# Designing a minibinder against NapD

The target is the NapD protein from Caldithrix abyssi.

Target sequence: MAIAGVAILTKKEEVQKVYQRLEQLPEITTYGIHEGHYIVAVIETTPQTNLKAYLEEVQNNDPAILGIYPAYVNFEDEVSEIEIDQKDA

Starting binder sequence: SRAARRRARREVRIGAREFARVINEIERRIDELEGSISPRKVRRYRRSVAQQRDSLDNIMRALRRGELSASIVALLLNIAVEKSREFLARVRAN

Predicted complex (target, then binder):
């Protein structure tokens, strides 16, 4: 599991629509709209999902999102499928 | 307001200091566990610490560049402190 705490900057006139769209995503928990055009959220992905690529896709697929700023990132379980390096001989 | 902005900047300094303190404590605990947990787990924990340090640096940079307000940064730092404390608890449970 990978976890990110983020601020999502939106076009001001689109913030409510962006908020509603983000709430449909099972990976995202929203923490309200701030200063009219920021959405604070926590994103949790499965170990099979690259968190960085997921965030890039969210931004690329929603033109009302102007930027995503991570404050906390923990990729503890994202690469859990990697074999133990001690066997690499 | 001006007063709210000053309070938010103070909260940013407090939150950034606390986040850095928790990150350092996690790193110290990983150092204590090295040798008693698998090398793979140590590498995962150290990678997570590096990611949290990078995140602190990036959000403070966004504040300096004016891309995020002090009040938003303070809120994000509070979330980061909470989540990093949860991570520390998991590291300590080893």
């Amino acid at each position: 599991m990978a976890i990110a705490g983020v601020a999502i900057l939106t076009k001001k006139e689109e913030v409510q629509k962006v908020y509603q769209r983000l709430e449909q995503l099972p990976e995202i928990t929203t923490y309200g709209i701030h200063e009219g055009h920021y959405i604070v959220a926590v994103i949790e992905t499965t170990p099979q999902t690259n968190l960085k690529a997921y965030l890039e896709e969210v931004q690329n697929n929603d033109p009302a999102i102007l930027g995503i700023y991570p404050a906390y990132v923990n990729f503890e379980d994202e690469v859990s499928e990697i074999e133990i390096d001690q066997k690499d001989a | 307001s001006r007063a709210a902005r000053r309070r938010a900047r103070r909260e940013v300094r407090i939150g950034a200091r606390e986040f850095a303190r928790v990150i350092n404590e996690i790193e110290r605990r990983i150092d204590e566990l090295e040798g008693s947990i698998s090398p793979r787990k140590v590498r995962r924990y150290r990678r997570s610490v590096a990611q949290q340090r990078d995140s602190l640096d990036n959000i403070m940079r966004a504040l300096r560049r004016g891309e995020l307000s002090a009040s938003i940064v303070a809120l994000l730092l509070n979330i980061a402190v909470e989540k990093s404390r949860e991570f520390l608890a998991r590291v300590r449970a080893n």

Every structure here is computed, and every verdict on binding comes from a prediction rather than a measurement.

## Helix 3 and the loop before it

The first variant combines R43P, L76E and F87I. In the starting binder, R43 has no steady contact, L76 rests on the target's V6, A7 and A71, and F87 lies against the target's E76. Is this a gain or a loss for binding? Seemingly a large loss, by prediction. The binder shifts, its new glutamate hydrogen-bonds to the backbone of target A7, and I87 only grazes the surface. A charge on a hydrophobic patch and a proline inside helix 2 are both plausible causes.

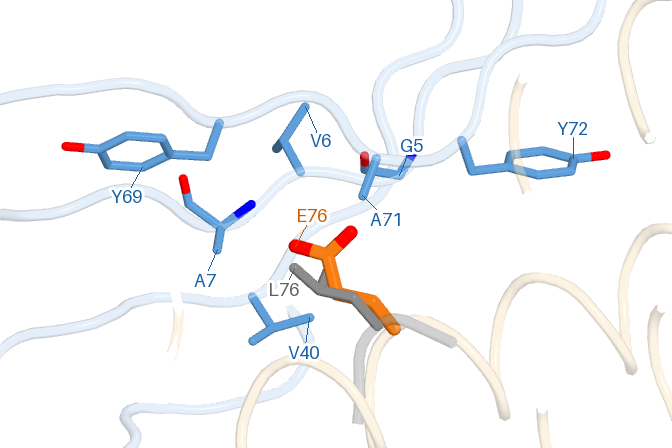
Binder mutation L76E beside target V6, A7 and A71, with the old side chain gray, the new one orange and the target's residues blue. Each close-up shows one of several predicted models, with close polar atoms joined by dashes; some don't hold up in repeat predictions, and the text doesn't count them.

Binder Q51 touches target F75 and hydrogen-bonds to its backbone, while binder E67 and K83 make backbone hydrogen bonds to target Y38 and Y72, respectively. Does a variant with Q51E, E67R and K83R bind more tightly than the current lead, still the starting design? No, it is predicted to bind far less tightly. The model cannot place it with confidence, so no contacts can tell us which mutation matters.

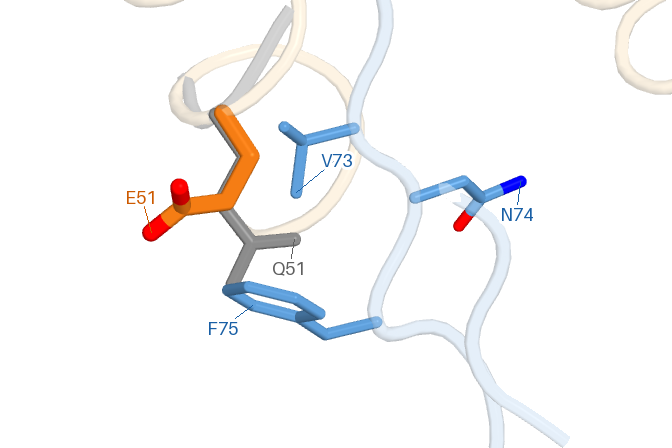
Q51E near target V73, N74 and F75, with the variant laid onto the earlier design's pose.

Next come R44N, Q51E, Q52D and L68K. Binder R44 brushes target E76, Q51 holds target F75, Q52 leans on target Y72, and the loop residue L68 covers target A7, Y38 and Y69. Does the set help, hurt or do neither? It hurts predicted binding. E51 keeps the backbone bond, D52 hydrogen-bonds to target Y72 and N74, and N44 reaches target V79. However, K68 leaves target Y38, and binder E67 loses its bond there. The new polar contacts may not make up for a looser loop.

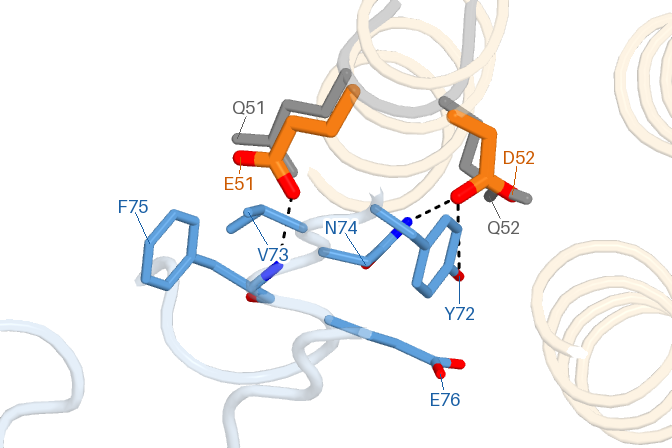
Q51E and Q52D beside target Y72, N74 and F75, with the old binder laid onto the new pose.

L68G, on its own, removes that same leucine from target A7, Y38 and Y69. Would this variant outcompete the current lead? No, the prediction is that it would lose. Glycine makes no lasting contact and leaves the loop more flexible. Together with the lysine variant, this suggests that the aromatic patch suits a sizeable hydrophobic side chain.

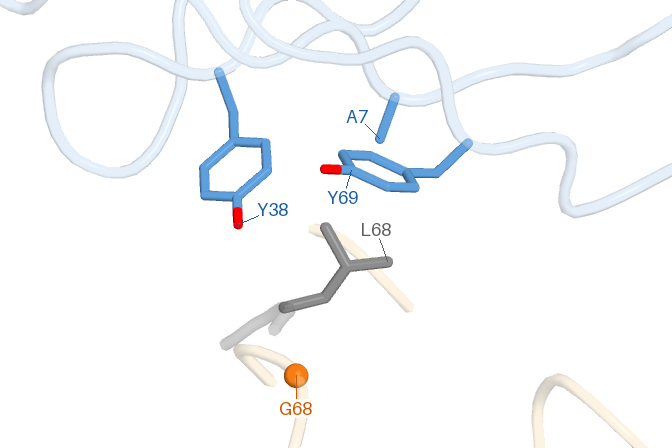
L68G beside target A7, Y38 and Y69.

Binder I79, on helix 3, only skims target V40 and V42. Is I79T something you would regret ordering? Probably, since computed binding gets worse. Threonine makes no steady contact with the target. It is smaller and more polar than isoleucine, so the likely lesson is that even light hydrophobic cover over these valines is useful.

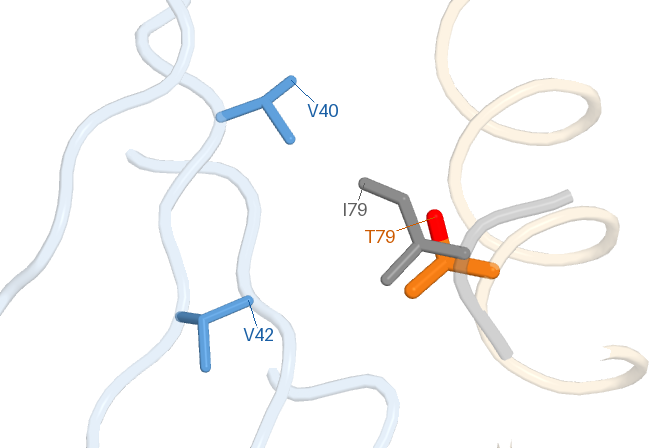
I79T beside target V40 and V42.

## Around the target's A71 and Y72

Binder V49 has no regular partner, Q52 lies on target Y72, A62 grazes target Y69, and S71 hydrogen-bonds to target E35. With V49I, Q52M, A62K and S71Q, does the binder hold on more tightly than the current lead? No, predicted binding is essentially unchanged, and the lead stays. M52 still rests on the tyrosine, I49 and K62 add no new partners, and Q71 gives up the bond to target E35. That bond may be dispensable, although a gain elsewhere could be masking its loss.

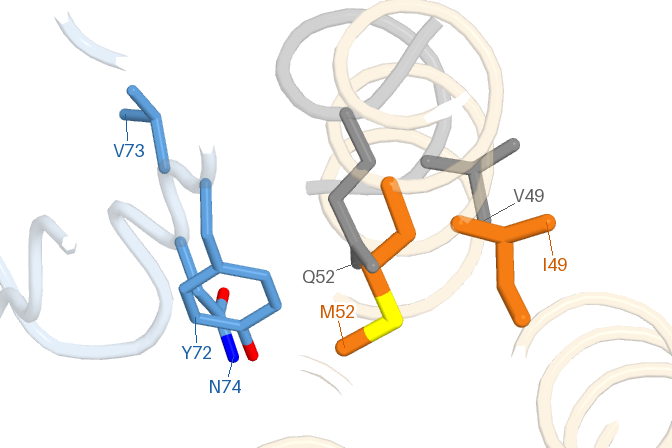
Q52M and V49I near target Y72, V73 and N74.

Binder S48 hydrogen-bonds to target N74, while A80 and K83 both sit against target Y72, the lysine adding a backbone hydrogen bond. Are S48A, A80S and K83Q together a gain or a loss? The model points to a large loss. S80 and Q83 still touch the tyrosine, but the hydrogen bonds from positions 48 and 83 are gone, and binder I72 comes away from target H34. The missing bonds are a reasonable explanation, though no single mutation can be blamed.

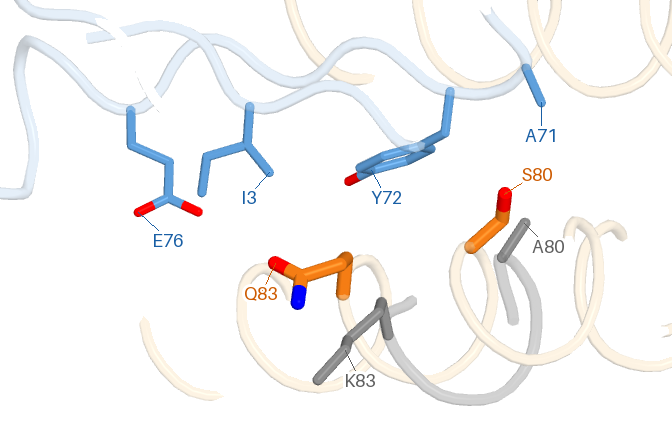
K83Q and A80S near target I3, A71, Y72 and E76.

On helix 2, binder I59 sits against target A71. Does the I59K variant bind more tightly than the current lead? No, far less tightly, according to the prediction. No reliable binding arrangement emerges. An alanine offers nothing to pair with a charge, so lysine would probably have to shed water without compensation.

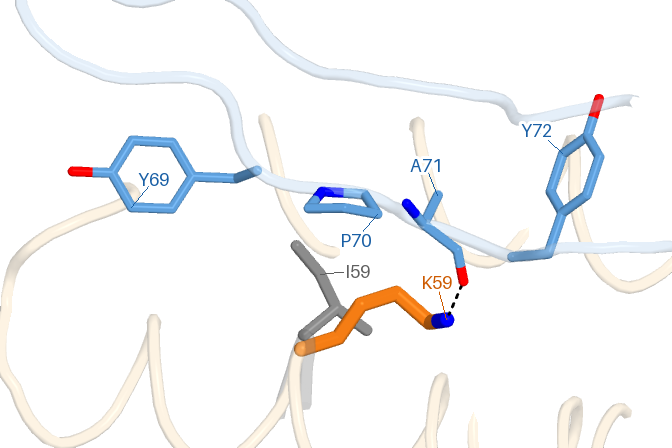
I59K near target Y69, P70, A71 and Y72.

## Across the target's strands and toward its tail

Binder R44 brushes target E76, L75 covers target H34 and V40, and F87 also lies against target E76. How do R44S, L75I and F87Y rate together: helpful, harmful or neutral? They help predicted binding, and this variant becomes the current lead. I75 and Y87 keep their predecessors' partners, S44 just reaches target D77, and binder E67 loses its backbone bond to target Y38. These contacts do not explain the gain, and the credit belongs to the set.

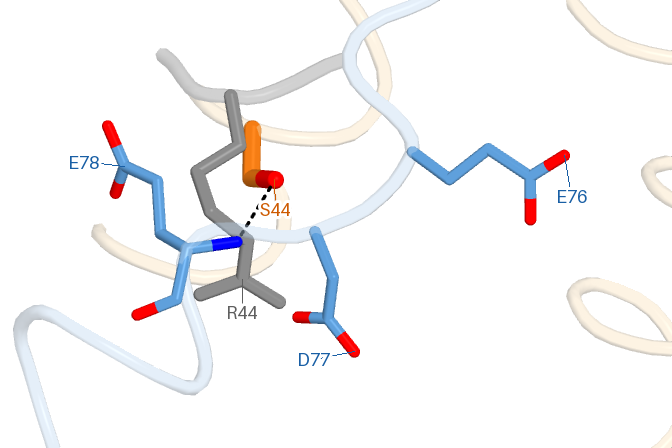
R44S near target E76, D77 and E78.

In this lead, binder Q51 still bonds to the backbone of target F75, L76 covers target V6 and A71, I79 meets target Y31 and V42, and Y87 rests on target E76. Would a variant with Q51F, L76F, I79V and Y87R outcompete it? No, it is expected to lose by a wide margin. F51 cannot make the backbone bond, F76 trades target V6 for A7, V79 loses touch, and R87 hydrogen-bonds to target N74. The binder shifts, pulling its F19 off target Y72. Adding bulk at 76 while trimming 79 may spoil the way helix 3 sits.

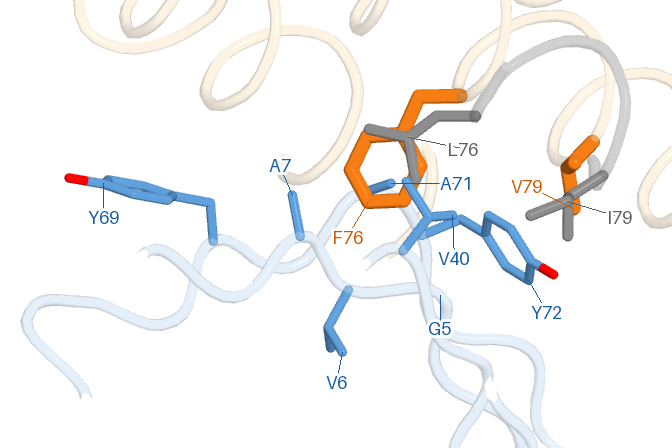
L76F and I79V, shown with target V6, A7, V40 and A71.

Another variant carries Q51K, I59L and K83F, replacing the binder residues that hold target F75, target A71, and target V42 and Y72, respectively. Would you regret ordering it? Probably, as modelled binding gets much worse. L59 keeps its partner and F83 adds target I3, but K51 loses the backbone bond. Binder I79 also leaves target Y31, and Y87 moves from target E76 to N74. The lost bond and the rearranged helix 3 contacts could both contribute.

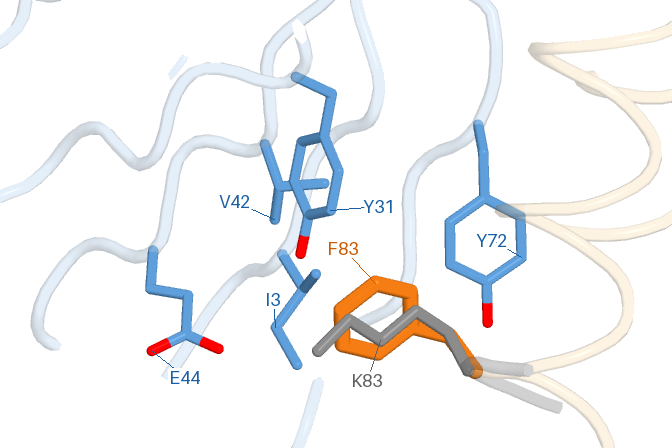
K83F among target I3, Y31, V42, E44 and Y72.

Binder F19 reaches from helix 1 to target Y72, S44 grazes target D77, and R47 has no stable partner. Do F19A, S44F and R47F give tighter binding than the current lead? No, predicted binding is weaker. F44 finds target E78 and I82 and F47 skims target F75, but A19 no longer reaches the tyrosine. Aromatic rings at the rim may be a poor exchange for one at the center.

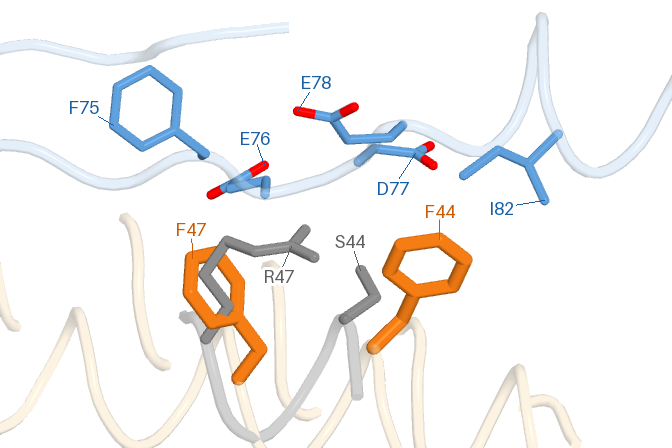
S44F and R47F near target F75, D77, E78 and I82.

## Helices 2 and 3 along the A71 to F75 strand

I59M changes only the binder's isoleucine on target A71. Is it a gain or a loss? A predicted gain, which makes this variant the current lead. Methionine keeps the same partner, while binder Q52 gains a hydrogen bond to target Y72, binder N58 makes a backbone hydrogen bond to target Y69, and binder A62 settles against that same Y69. Uncharged, unlike lysine, and unbranched, unlike isoleucine or leucine, methionine may let helix 2 lie more snugly.

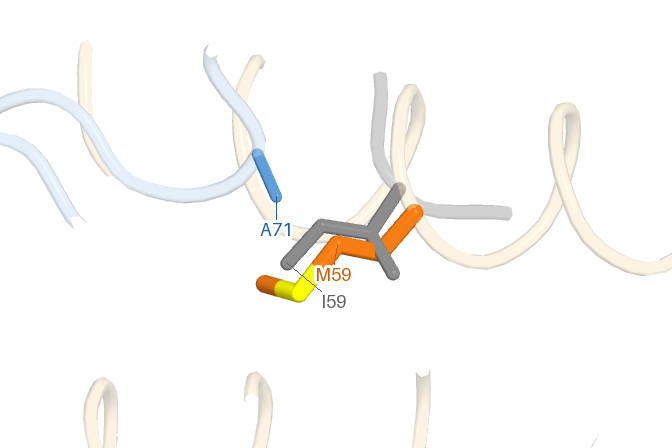
I59M beside target A71.

Binder K83 now lies against target I3 and Y72. Does K83F, made alone, bind more tightly than the current lead? No, the model has it binding far less tightly. The ring keeps both partners and adds target V42, yet the hydrogen bonds just gained by binder Q52 and N58 disappear. A rigid ring may disturb the fit where lysine's slender chain can adapt. Arginine and glutamine here also appeared in poorly rated variants, though never alone.

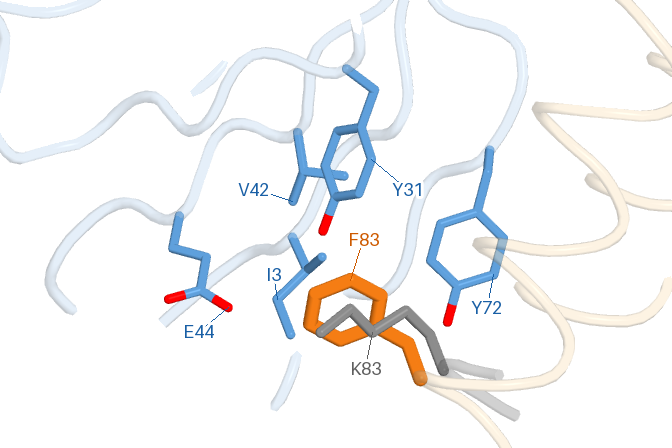
K83F with target I3, V42, E44 and Y72.

Binder Q51 bonds to the backbone of target F75, and Q52 touches target Y72 and N74, hydrogen-bonding to the former. Binder R65 has no steady contact, and I72 covers target H34 and Y38. Do Q51N, Q52L, R65N and I72L help or hurt? They help, by prediction, and all are carried into the current lead. N51 preserves the backbone bond and rests on target N74, L52 keeps both neighbors without a hydrogen bond, and L72 trades target H34 for A7. N65 stays out of contact, and binder S71 lets go of target E35. Better hydrophobic packing by the leucines is plausible, but neither is tested alone.

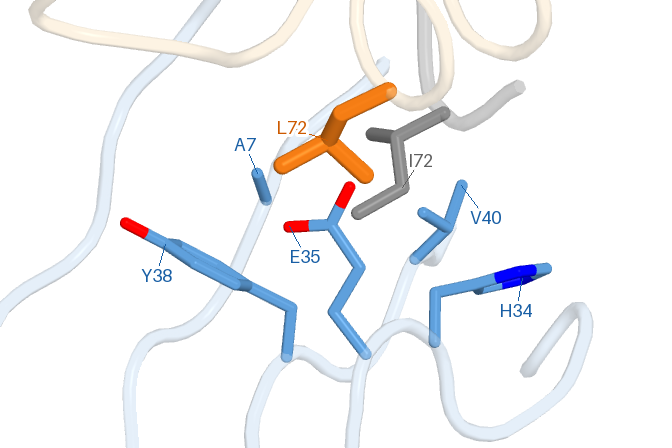
I72L among target A7, H34, E35, Y38 and V40.

N51F replaces that asparagine, which rests on target N74 and bonds to the backbone of target F75. Would this variant outcompete the current lead? No, it is predicted to fall far behind. Phenylalanine touches target F75 but leaves N74 and cannot make the hydrogen bond. Glutamine, glutamate and asparagine all made that bond in modelled complexes, so the exposed strand backbone appears to need a polar partner more than F75 needs another ring.

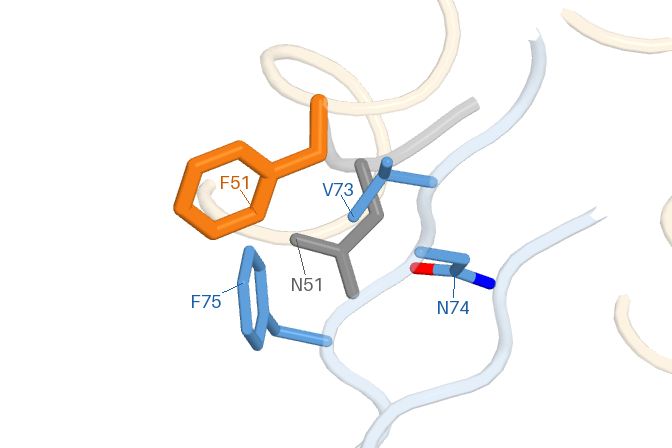
N51F beside target V73, N74 and F75.

Binder A80 sits against target Y72. Is A80S, by itself, an order you would regret? Not really, since computed binding is about the same, and the lead is kept. Serine holds the same contact, and binder R43 picks up target I84 at the rim. Either small residue seems to fit, which hints that S48A or K83Q lay behind the earlier loss involving A80S, although the background has since changed.

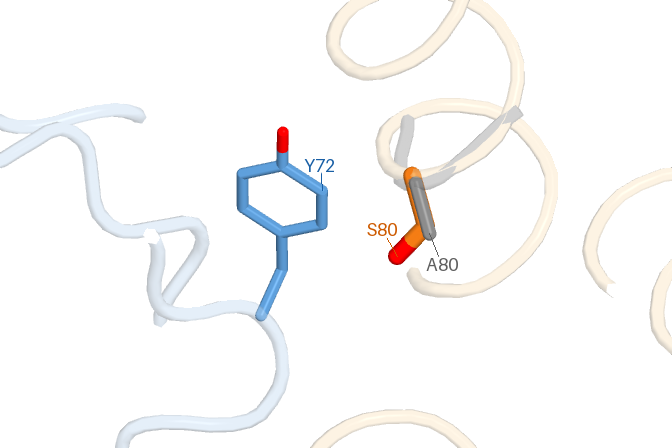
A80S beside target Y72.

## The loop near the target's Y38

Binder E67 by now only brushes target Y38. Does the E67N variant bind more tightly than the current lead? No, predicted binding is essentially unchanged, so the mutation is not kept. Asparagine makes the same glancing contact, suggesting that the negative charge here contributes little.

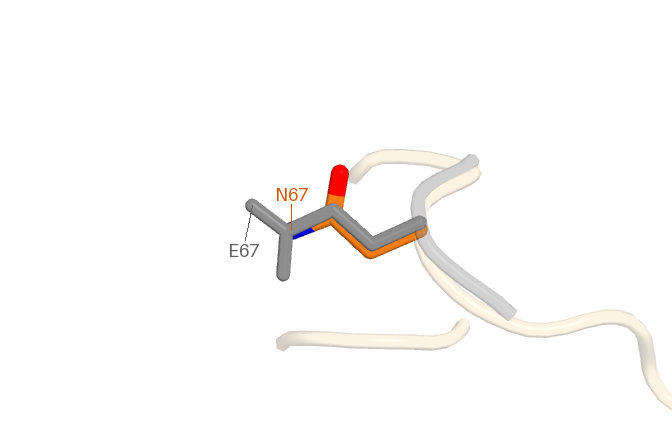
E67N, with no target residue close enough to be drawn.

## What NapD wants from a binder

The best design carries R44S, Q51N, Q52L, I59M, R65N, I72L, L75I and F87Y. It is predicted to bind far better than the starting design, with a confidently modelled interface.

Final binder sequence: SRAARRRARREVRIGAREFARVINEIERRIDELEGSISPRKVRSYRRSVANLRDSLDNMMRALRNGELSASLVAILLNIAVEKSREYLARVRAN

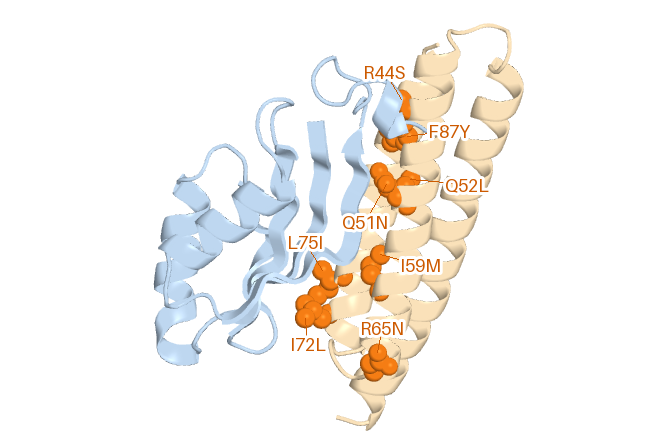
The whole final complex, with the target pale blue, the binder pale orange and the side chains that differ from the start shown as orange spheres.

The predictions favor hydrophobic cover across the target's strands. Binder L68 and L72 meet target Y38, I75 covers target H34 and V40, L76 covers target V6 and A71, and I79 meets target Y31 and V42. Position 59, also over target A71, does best with methionine among the residues tried. Target Y72 is the hub, surrounded by binder F19, L52, S55, A80 and K83. Here the predictions accept alanine or serine at 80 and favor keeping lysine at 83.

Along the target's V73 to F75, they favor compact polar side chains: binder S48 bonds to target N74, and binder S55 and N51 bond to the backbones of target V73 and F75. At the margins, binder S69 hydrogen-bonds to target E35, while Y87 rests on target E76 and R90 forms a salt bridge with it. Binder S69 and R90 were never varied, so their importance is untested.

The clearest things to avoid, by prediction, are lysine at binder position 59, phenylalanine at 51 or 83, glycine at 68 and threonine at 79. Glutamate or phenylalanine at 76 and alanine at 19 also look risky, though they were tried only alongside other mutations. Touching more of the target is not enough if it costs the hydrogen bonds and close packing already in place.